A minibinder against an IS200/IS605 family transposase

The surface that the binder covered lay across a set of strands and the helices on either side of them, with leucines near its middle, a tryptophan on a neighbouring loop and charged side chains around its rim. It belonged to an IS200/IS605 family transposase from Chitinophagaceae. All structures and outcomes here were computed rather than measured, so each verdict on binding was a prediction drawn from a modelled interface.

The target sequence, possibly one domain of the protein, was: MGHTLNKSWIHVVWSTKKRQPFILPEIERYLYSELARLFEDQGCQLLALNGMPDHIHALIGPRLDRAVSDTMHRVKGASAHWMNRQSVPGGPFAWQTGYAVISVSHDIVRRVVGYIEHQKEHHQKIVFAQEWAQYEALGATWP

The starting minibinder, 63 residues long, was: QLPSFFKSEEEKLAFEILLERLAPEGLTEEQVREIFLNHKKENGHFFFSPDEIKEIIEKFRKQ

Predicted complex (target, then binder):
């Protein structure tokens, strides 16, 4: 029995191709379930997942022996394939190239979970482009 | 809490977060534990979607 303590948390954010609103209410629940299954298949603990029609936020505990880029490549690839089997309006479905990865200290995990769970309310105040720019600024200004 | 029912710190954290969302609605820790464990058994993961949380609360309010 292993006793590895994994307190590594990352907040990942990615969007649909050209921010098209492909993730409609009718499919959202099923896509979120599929994403949860896919992260679990990659050995990642999924603590929170929510989003808007044009983007997804997830808080994951990454697998300690695999690059996050490999996980995201597999999850994005498989979920795009899954979405295309669902005959989504305005298809074909695709994700935008790229994603944000933001480390989350154990002390603020609950705060980030709350942020993710309230995504619909959050985007009444700011658009995704502004949110993405804030993530870019963190990368550009962090020592 | 002498014995731990959770296999990992991640599982424990997921349960605590679920409890924090549901206890204010009046669910007991035992009720939340049952919901958590059944969900894990059925789905193989600890994630509850926002719609699932809403459904749990609505069902509790109607009993």
């Amino acid at each position: 029995m292993g006793h590895t303590l994994n307190k590594s948390w990352i907040h990942v954010v990615w969007s649909t191709k050209k921010r098209q609103p492909f993730i409609l209410p009718e499919i959202e629940r099923y896509l979120y379930s599929e994403l949860a299954r896919l992260f679990e298949d990659q050995g990642c603990q999924l603590l929170a997942l929510n989003g808007m029609p044009d983007h997804i936020h997830a808080l994951i505990g990454p697998r300690l022996d695999r690059a996050v880029s490999d996980t995201m490549h597999r999850v994005k690839g498989a979920s795009a394939h899954w979405m295309n089997r669902q005959s989504v309006p305005g298809g074909p479905f695709a994700w935008q190239t790229g994603y944000a990865v933001i480390s989350v200290s154990h002390d603020i995990v609950r705060r980030v979970v709350g942020y993710i769970e309230h995504q619909k309310e959050h985007h009444q105040k700011i658009v995704f482009a502004q949110e993405w720019a804030q993530y870019e600024a963190l990368g550009a200004t962090w020592p | 809490q002498l014995p731990s029912f959770f296999k990992s710190e991640e599982e424990k954290l997921a349960f605590e977060i679920l409890l924090e969302r549901l206890a204010p609605e009046g669910l007991t820790e035992e009720q939340v534990r049952e919901i958590f464990l059944n969900h894990k058994k059925e789905n193989g993961h600890f994630f509850f979607s926002p719609d699932e949380i809403k459904e749990i609360i609505e069902k509790f309010r109607k009993q």

Along the binder's first helix, Glu10, Leu13 and Ile17 covered the target's Trp9, Gln45, Leu47 and Val113. Glu16 and Glu20 formed salt bridges with target Arg110, and Arg21 with target Glu117. A binder loop carried His45, Phe46 and Phe47, the last resting on target Ala36, Leu46, Ala48 and Leu49. In the binder's third helix, Pro50 met target Asn50 and Glu55 paired with target Arg29. Each design was made from the best so far, the incumbent, and compared with it. All mutations were in the binder.

Design 1 changed Glu10 to Asp, Ala14 to Ser and Pro50 to Lys, and scored below the starting incumbent. Glu10 had rested against target Trp9 and Gln45, Ala14 had grazed target Leu47, and Pro50 had lain against target Asn50. Shorter or more polar replacements may have loosened this packing, but no reliable pose was found to confirm it.

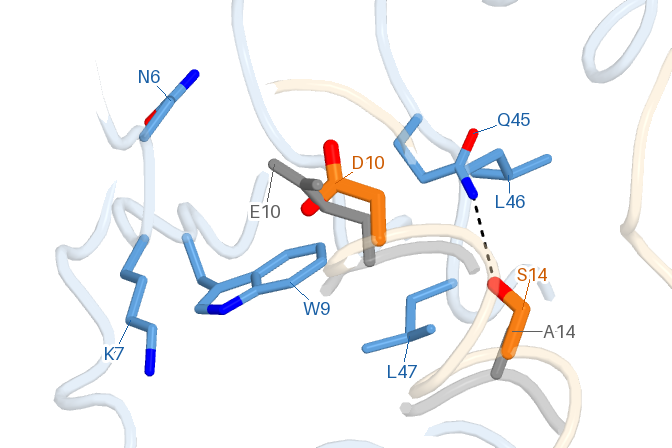
Glu10 to Asp and Ala14 to Ser near target Trp9, Gln45 and Leu47, with old side chains gray, new ones orange and target residues blue. Only one of the repeated predictions is pictured each time, with dashes for its possible hydrogen bonds; the discussion ignores those that don't recur across predictions.

With Glu20 to Ser and Phe47 to Ser in design 2, the modelled interface deteriorated. The binder could not be placed with confidence. Serine was probably too small and polar to fill the hydrophobic patch under Phe47, and it lacked the charge that Glu20 had offered target Arg110.

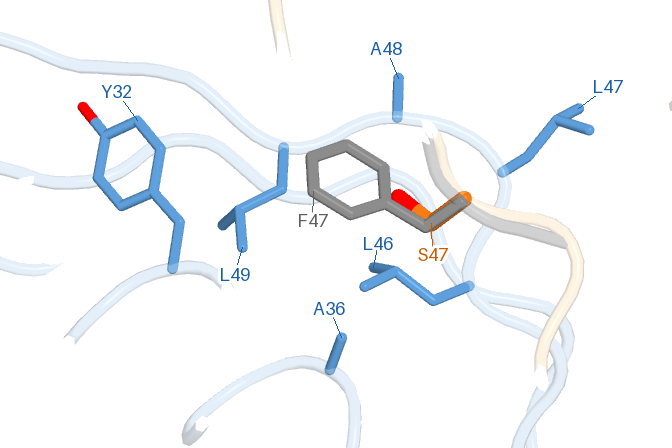
Phe47 to Ser, laid onto the incumbent's pose, beside target Ala36, Leu46 and Leu49.

Design 3, carrying Leu13 to Ile and Glu16 to Arg, scored below the incumbent. Its pose was uncertain. Isoleucine branches nearer the backbone than leucine and may have fitted less well against target Trp9 and Leu47, while Arg16 replaced a partner of target Arg110 with a like charge.

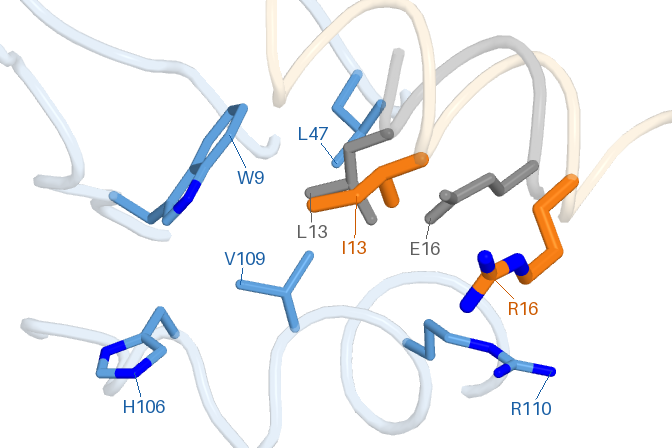
Leu13 to Ile and Glu16 to Arg near target Trp9, Leu47 and Arg110.

Design 4 combined Leu13 to Val, Phe47 to Trp and Glu55 to Leu, and the modelled interface deteriorated. No dependable arrangement emerged. Valine may have fallen short of target Trp9, tryptophan may have crowded the site that held phenylalanine, and leucine could not keep the salt bridge to target Arg29.

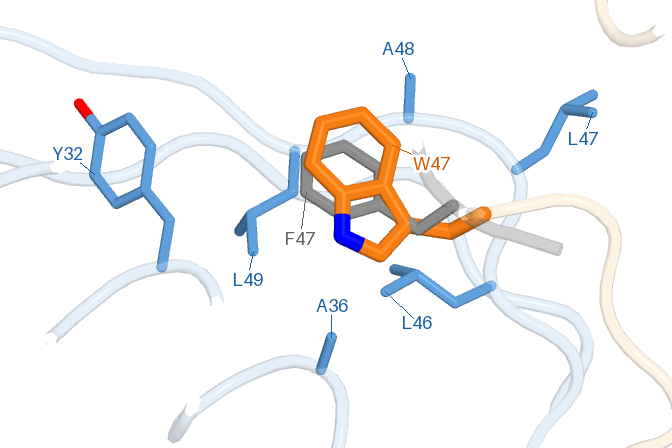
Phe47 to Trp among target Tyr32, Ala36, Leu46 and Leu49.

Glu10 to Ile, Ile17 to Met and Phe46 to Gln made design 5, which scored below the incumbent. Glu10 and Phe46 had both leaned on target Gln45, and Ile17 on target Leu47, Arg110 and Val113. Flexible methionine might have held that spot less firmly, though the model was too uncertain to show new contacts.

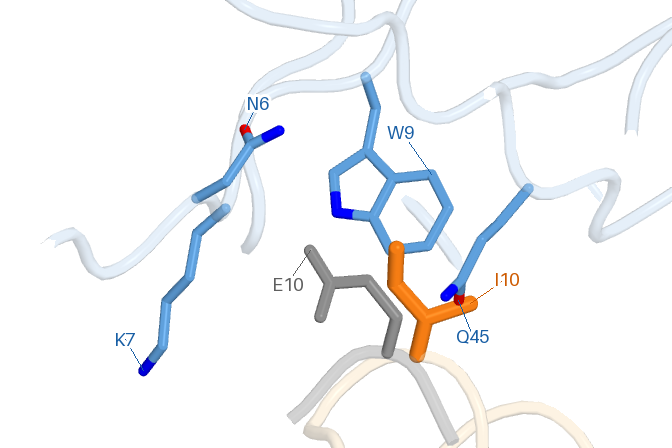
Glu10 to Ile near target Asn6, Trp9 and Gln45.

Design 6 introduced Leu13 to Arg, Ala14 to Met and Arg21 to Ala. The modelled interface deteriorated, and the binder had no clear placement. Likely costs were a charge where leucine had covered target Trp9 and Leu47, and removal of the partner for target Glu117.

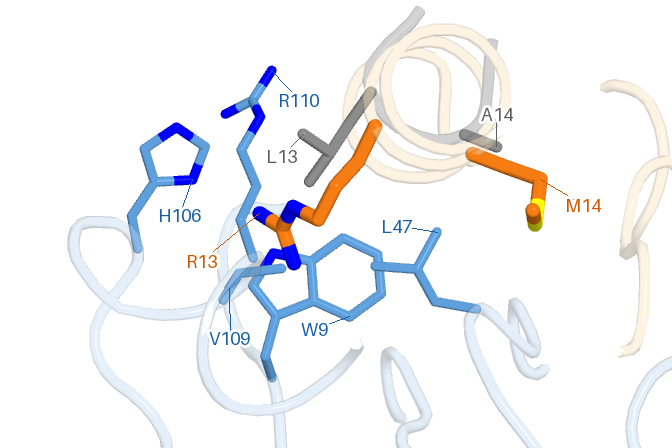
Leu13 to Arg and Ala14 to Met, laid onto the incumbent's pose, near target Trp9, Leu47 and Arg110.

Design 7 changed Glu10 to Arg and His45 to Tyr, and scored far above the incumbent. Arg10 kept the packing against target Trp9 and Gln45, extended it to Gly61, and hydrogen bonded to the target's Asn6 and the backbone of its Ser8, Gly61 and Pro62. Arginine is long and can donate hydrogen bonds to backbone carbonyls, as glutamate cannot, which probably suited this corner. Tyr45 retained the histidine's contacts with target Ala36 and Glu40 and added Arg37, while binder Glu52 gained a salt bridge to target Arg29. The shares of the two mutations could not be separated, and both passed into the new incumbent.

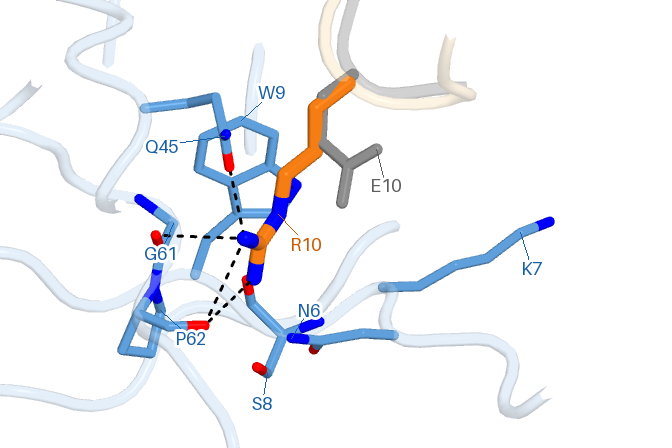
Glu10 to Arg among target Asn6, Ser8, Trp9, Gln45, Gly61 and Pro62.

With Glu25 to Tyr, Phe46 to Asn and Phe47 to Tyr in design 8, the modelled interface improved. Tyr47 preserved the phenylalanine's packing, reached target Tyr32 and hydrogen bonded to the backbone of target Leu49. Position 46 only brushed target Gln45 before and after, and position 25 made no lasting contact. The same ring with an added hydroxyl was thus the likeliest source of the gain, although it was not tested alone. All three mutations were carried forward.

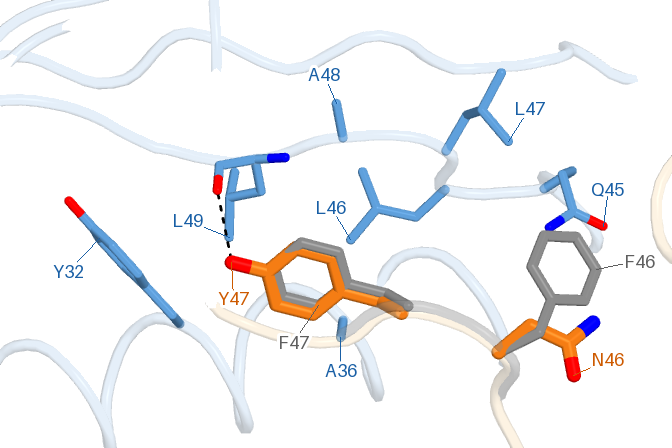
Phe47 to Tyr and Phe46 to Asn near target Tyr32, Gln45 and Leu49.

Design 9, carrying Phe6 to Leu, Arg33 to Lys and Leu37 to Val, scored above the incumbent and replaced it. None of these positions touched the target consistently, before or after. Elsewhere, binder Tyr45 gained packing and a hydrogen bond with target Ser33, and binder Asn46 a hydrogen bond with target Gln45. Binder Arg10 lost its hydrogen bond to target Asn6, and binder Tyr47 its packing against target Ala48. The binder may have settled differently, but the contacts gave no direct explanation.

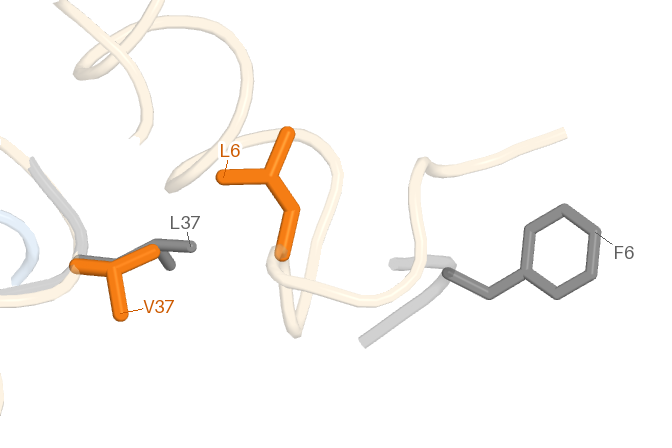
Phe6 to Leu and Leu37 to Val, with the old binder laid onto the new pose and no target residue close enough to draw.

Design 10 combined Glu11 to Pro, Gly44 to Tyr and Ser49 to Leu, and the modelled interface deteriorated sharply. No reliable pose remained. Glu11 and Gly44 had only skimmed target Gln45 and Glu40, respectively, and Ser49 had no regular partner. The harm may therefore have been to the binder's own shape, since proline disrupts helices and glycine permits turns that other residues resist.

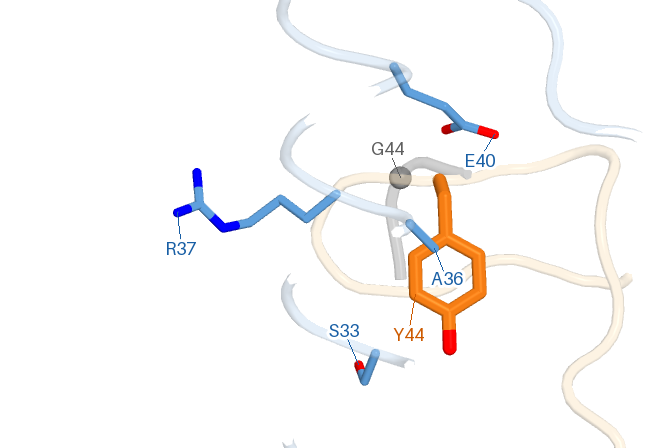
Gly44 to Tyr near target Ser33, Ala36, Arg37 and Glu40.

Glu11 to Asp, Leu13 to Lys and Asn46 to Lys gave design 11, which scored far below the incumbent. Its placement was unresolved. Lys13 presumably brought a charge to the nonpolar surface of target Trp9 and Leu47, and Lys46 may not have reproduced the asparagine's hydrogen bond to target Gln45.

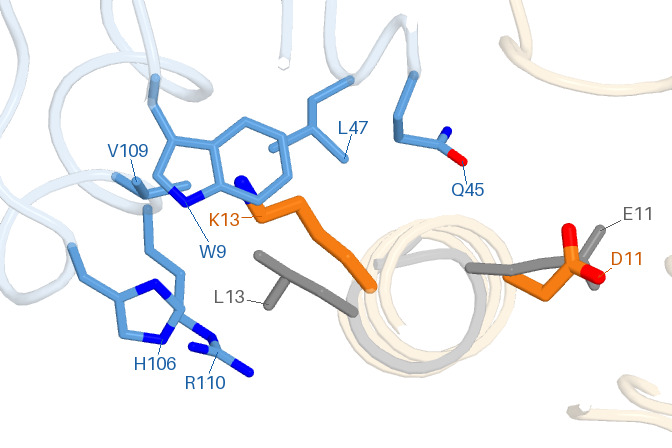
Leu13 to Lys and Glu11 to Asp, laid onto the incumbent's pose, near target Trp9, Gln45 and Leu47.

Design 12 changed Glu16 to Gln and Tyr47 to Asn, and the modelled interface deteriorated greatly. Neither amide could be located with confidence. Glutamine lacked the charge for the salt bridge to target Arg110, and asparagine was probably too small to span target Tyr32, Ala36, Leu46 and Leu49 as the ring had.

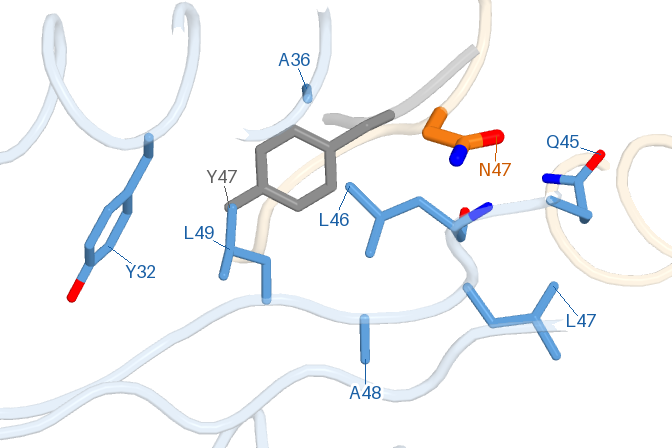
Tyr47 to Asn, laid onto the incumbent's pose, among target Tyr32, Ala36, Leu46 and Leu49.

Design 13, with Leu13 to Ser, Glu16 to Lys and Glu20 to Asp, scored far below the incumbent. It yielded no trustworthy pose. Serine would have covered little of target Trp9 and Leu47, and target Arg110 would have faced a like charge and a shorter acid in place of its glutamate partners.

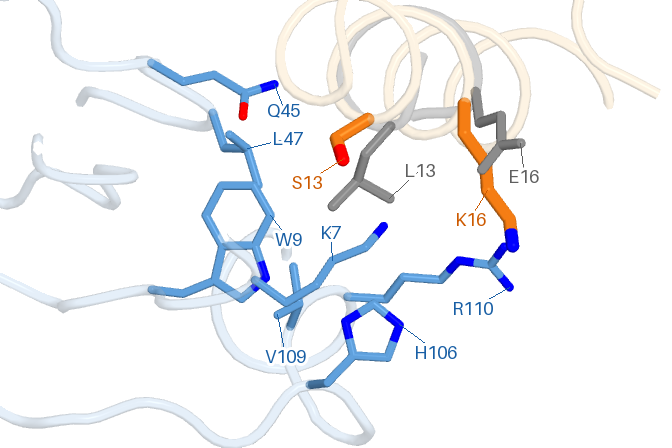
Leu13 to Ser and Glu16 to Lys near target Trp9, Leu47 and Arg110.

After Tyr47 to Leu and Glu52 to Lys in design 14, the modelled interface deteriorated steeply. The new leucine lay along the target strand from Leu46 to Leu49, but lost target Tyr32, Ala36 and the backbone hydrogen bond, suggesting that hydrophobicity alone was insufficient. Glu52 had lightly touched target Arg29, whereas Lys52 found no stable partner. The salt bridge from binder Glu55 to that arginine also disappeared, as did the packing of binder Leu13 against target Leu47.

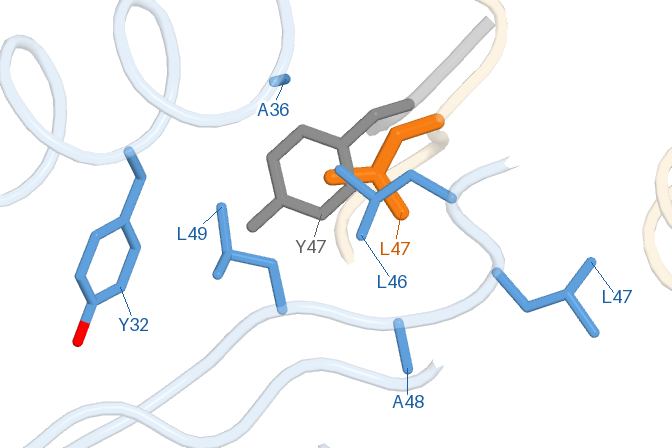
Tyr47 to Leu among target Tyr32, Ala36, Leu46 and Leu49.

Design 15 introduced Gly44 to Leu and Ser49 to Asn, and scored far below the incumbent. The binder's position was left in doubt, which the scant contacts of the old residues did not explain. As in design 10, the loop may have needed its glycine, its serine or both to present Tyr45 and Tyr47.

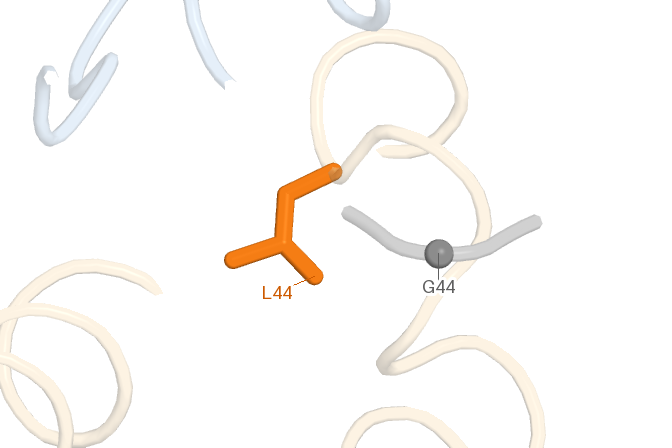
Gly44 to Leu, laid onto the incumbent's pose, with no target residue near enough to draw.

Design 16 combined Arg10 to Ala, Ala14 to Leu and Glu20 to Ser. It scored far below the incumbent. Ala10 still touched target Trp9 and Gln45 but gave up the hydrogen bonds to the backbone of target Gly61 and Pro62, and Ser20 no longer held target Arg110. Leu14 packed against target Leu47, though binder Ile17 lost that contact. New packing here and elsewhere apparently did not repay the lost polar interactions.

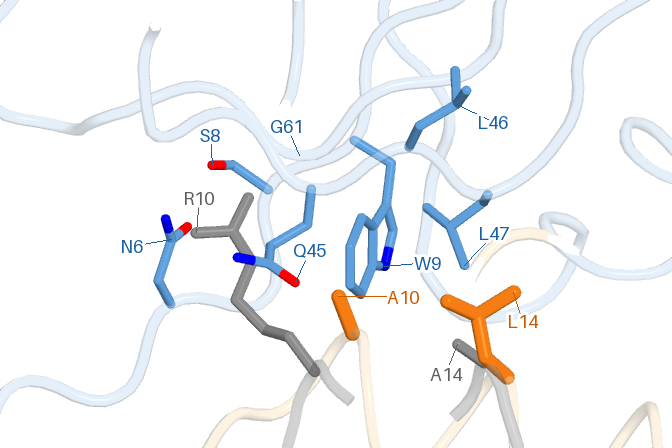
Arg10 to Ala and Ala14 to Leu near target Trp9, Gln45, Leu47 and Gly61.

With Glu16 to Lys, Glu20 to Gln and Asp51 to Leu in design 17, the modelled interface deteriorated severely. Gln20 offered target Arg110 a hydrogen bond in place of a salt bridge, and Lys16 set a positive charge beside it. Leu51 removed a like-charge approach to target Glu28 and rested on target Arg29, but losing the charge pairing at Arg110 probably outweighed that relief.

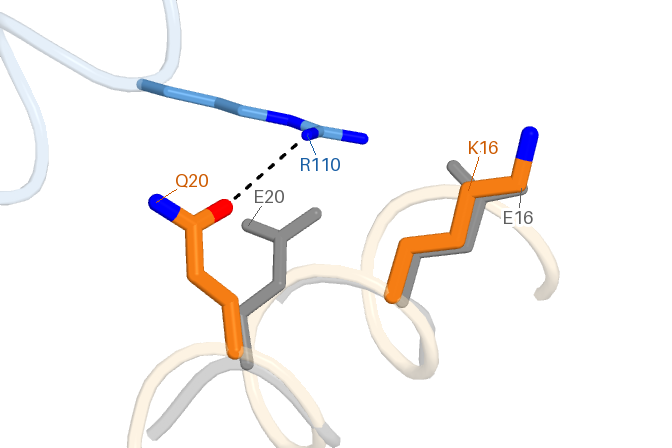
Glu20 to Gln and Glu16 to Lys beside target Arg110.

Design 18 changed Ala14 to Lys, Asn46 to Gln and Tyr47 to His, and scored far below the incumbent. Lys14 gained a salt bridge to target Glu40 and hydrogen bonds to target Gln45 and the Leu46 backbone. Gln46 exchanged the bond to target Gln45 for one from its own backbone to target Glu40. His47 stayed on the strand but lost target Tyr32, Ala36 and the bond to the Leu49 backbone. The smaller ring plausibly cost more than the lysine's new contacts returned.

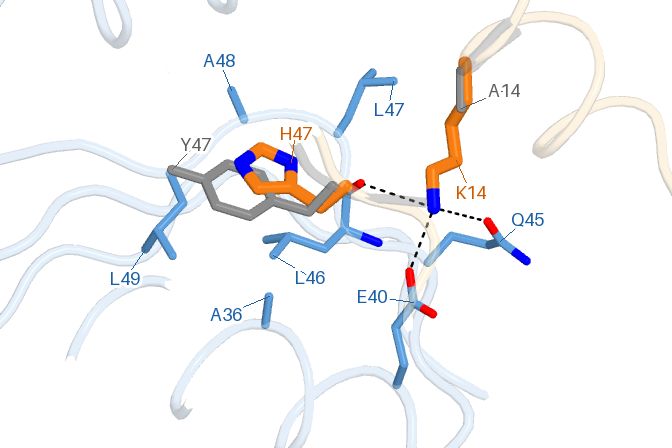
Tyr47 to His and Ala14 to Lys near target Ala36, Glu40, Gln45 and Leu49.

Design 9 was the best overall and scored far above the start, with a confidently predicted interface. It carried Glu10 to Arg, His45 to Tyr, Phe46 to Asn and Phe47 to Tyr at the interface, together with Phe6 to Leu, Glu25 to Tyr, Arg33 to Lys and Leu37 to Val.

Its sequence was: QLPSFLKSEREKLAFEILLERLAPYGLTEEQVKEIFVNHKKENGYNYFSPDEIKEIIEKFRKQ

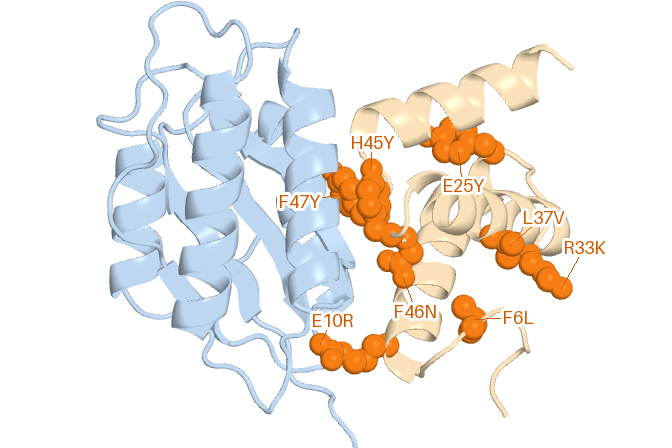
The final complex, with the target pale blue, the binder pale orange and side chains that differ from the start as orange spheres.

On the binder's first helix, the predictions favored arginine at 10 to reach the target backbone, leucine at 13 and isoleucine at 17 over the nonpolar surface around target Leu47, glutamates at 16 and 20 facing target Arg110, and arginine at 21 facing target Glu117. In the binder's loop they favored tyrosine at 45 against the target helix and tyrosine at 47 for both packing and a backbone hydrogen bond. Binder Asn46, Pro50 and Glu55 supplied supporting contacts.

Because mutations always came in groups, these preferences remained inferences. With that limit, the predictions disfavored designs that shortened or charged binder position 13, weakened or reversed the negative charge at 16 and 20, put anything tried other than phenylalanine or tyrosine at 47, placed proline in the first helix, or replaced the loop's Gly44 and Ser49.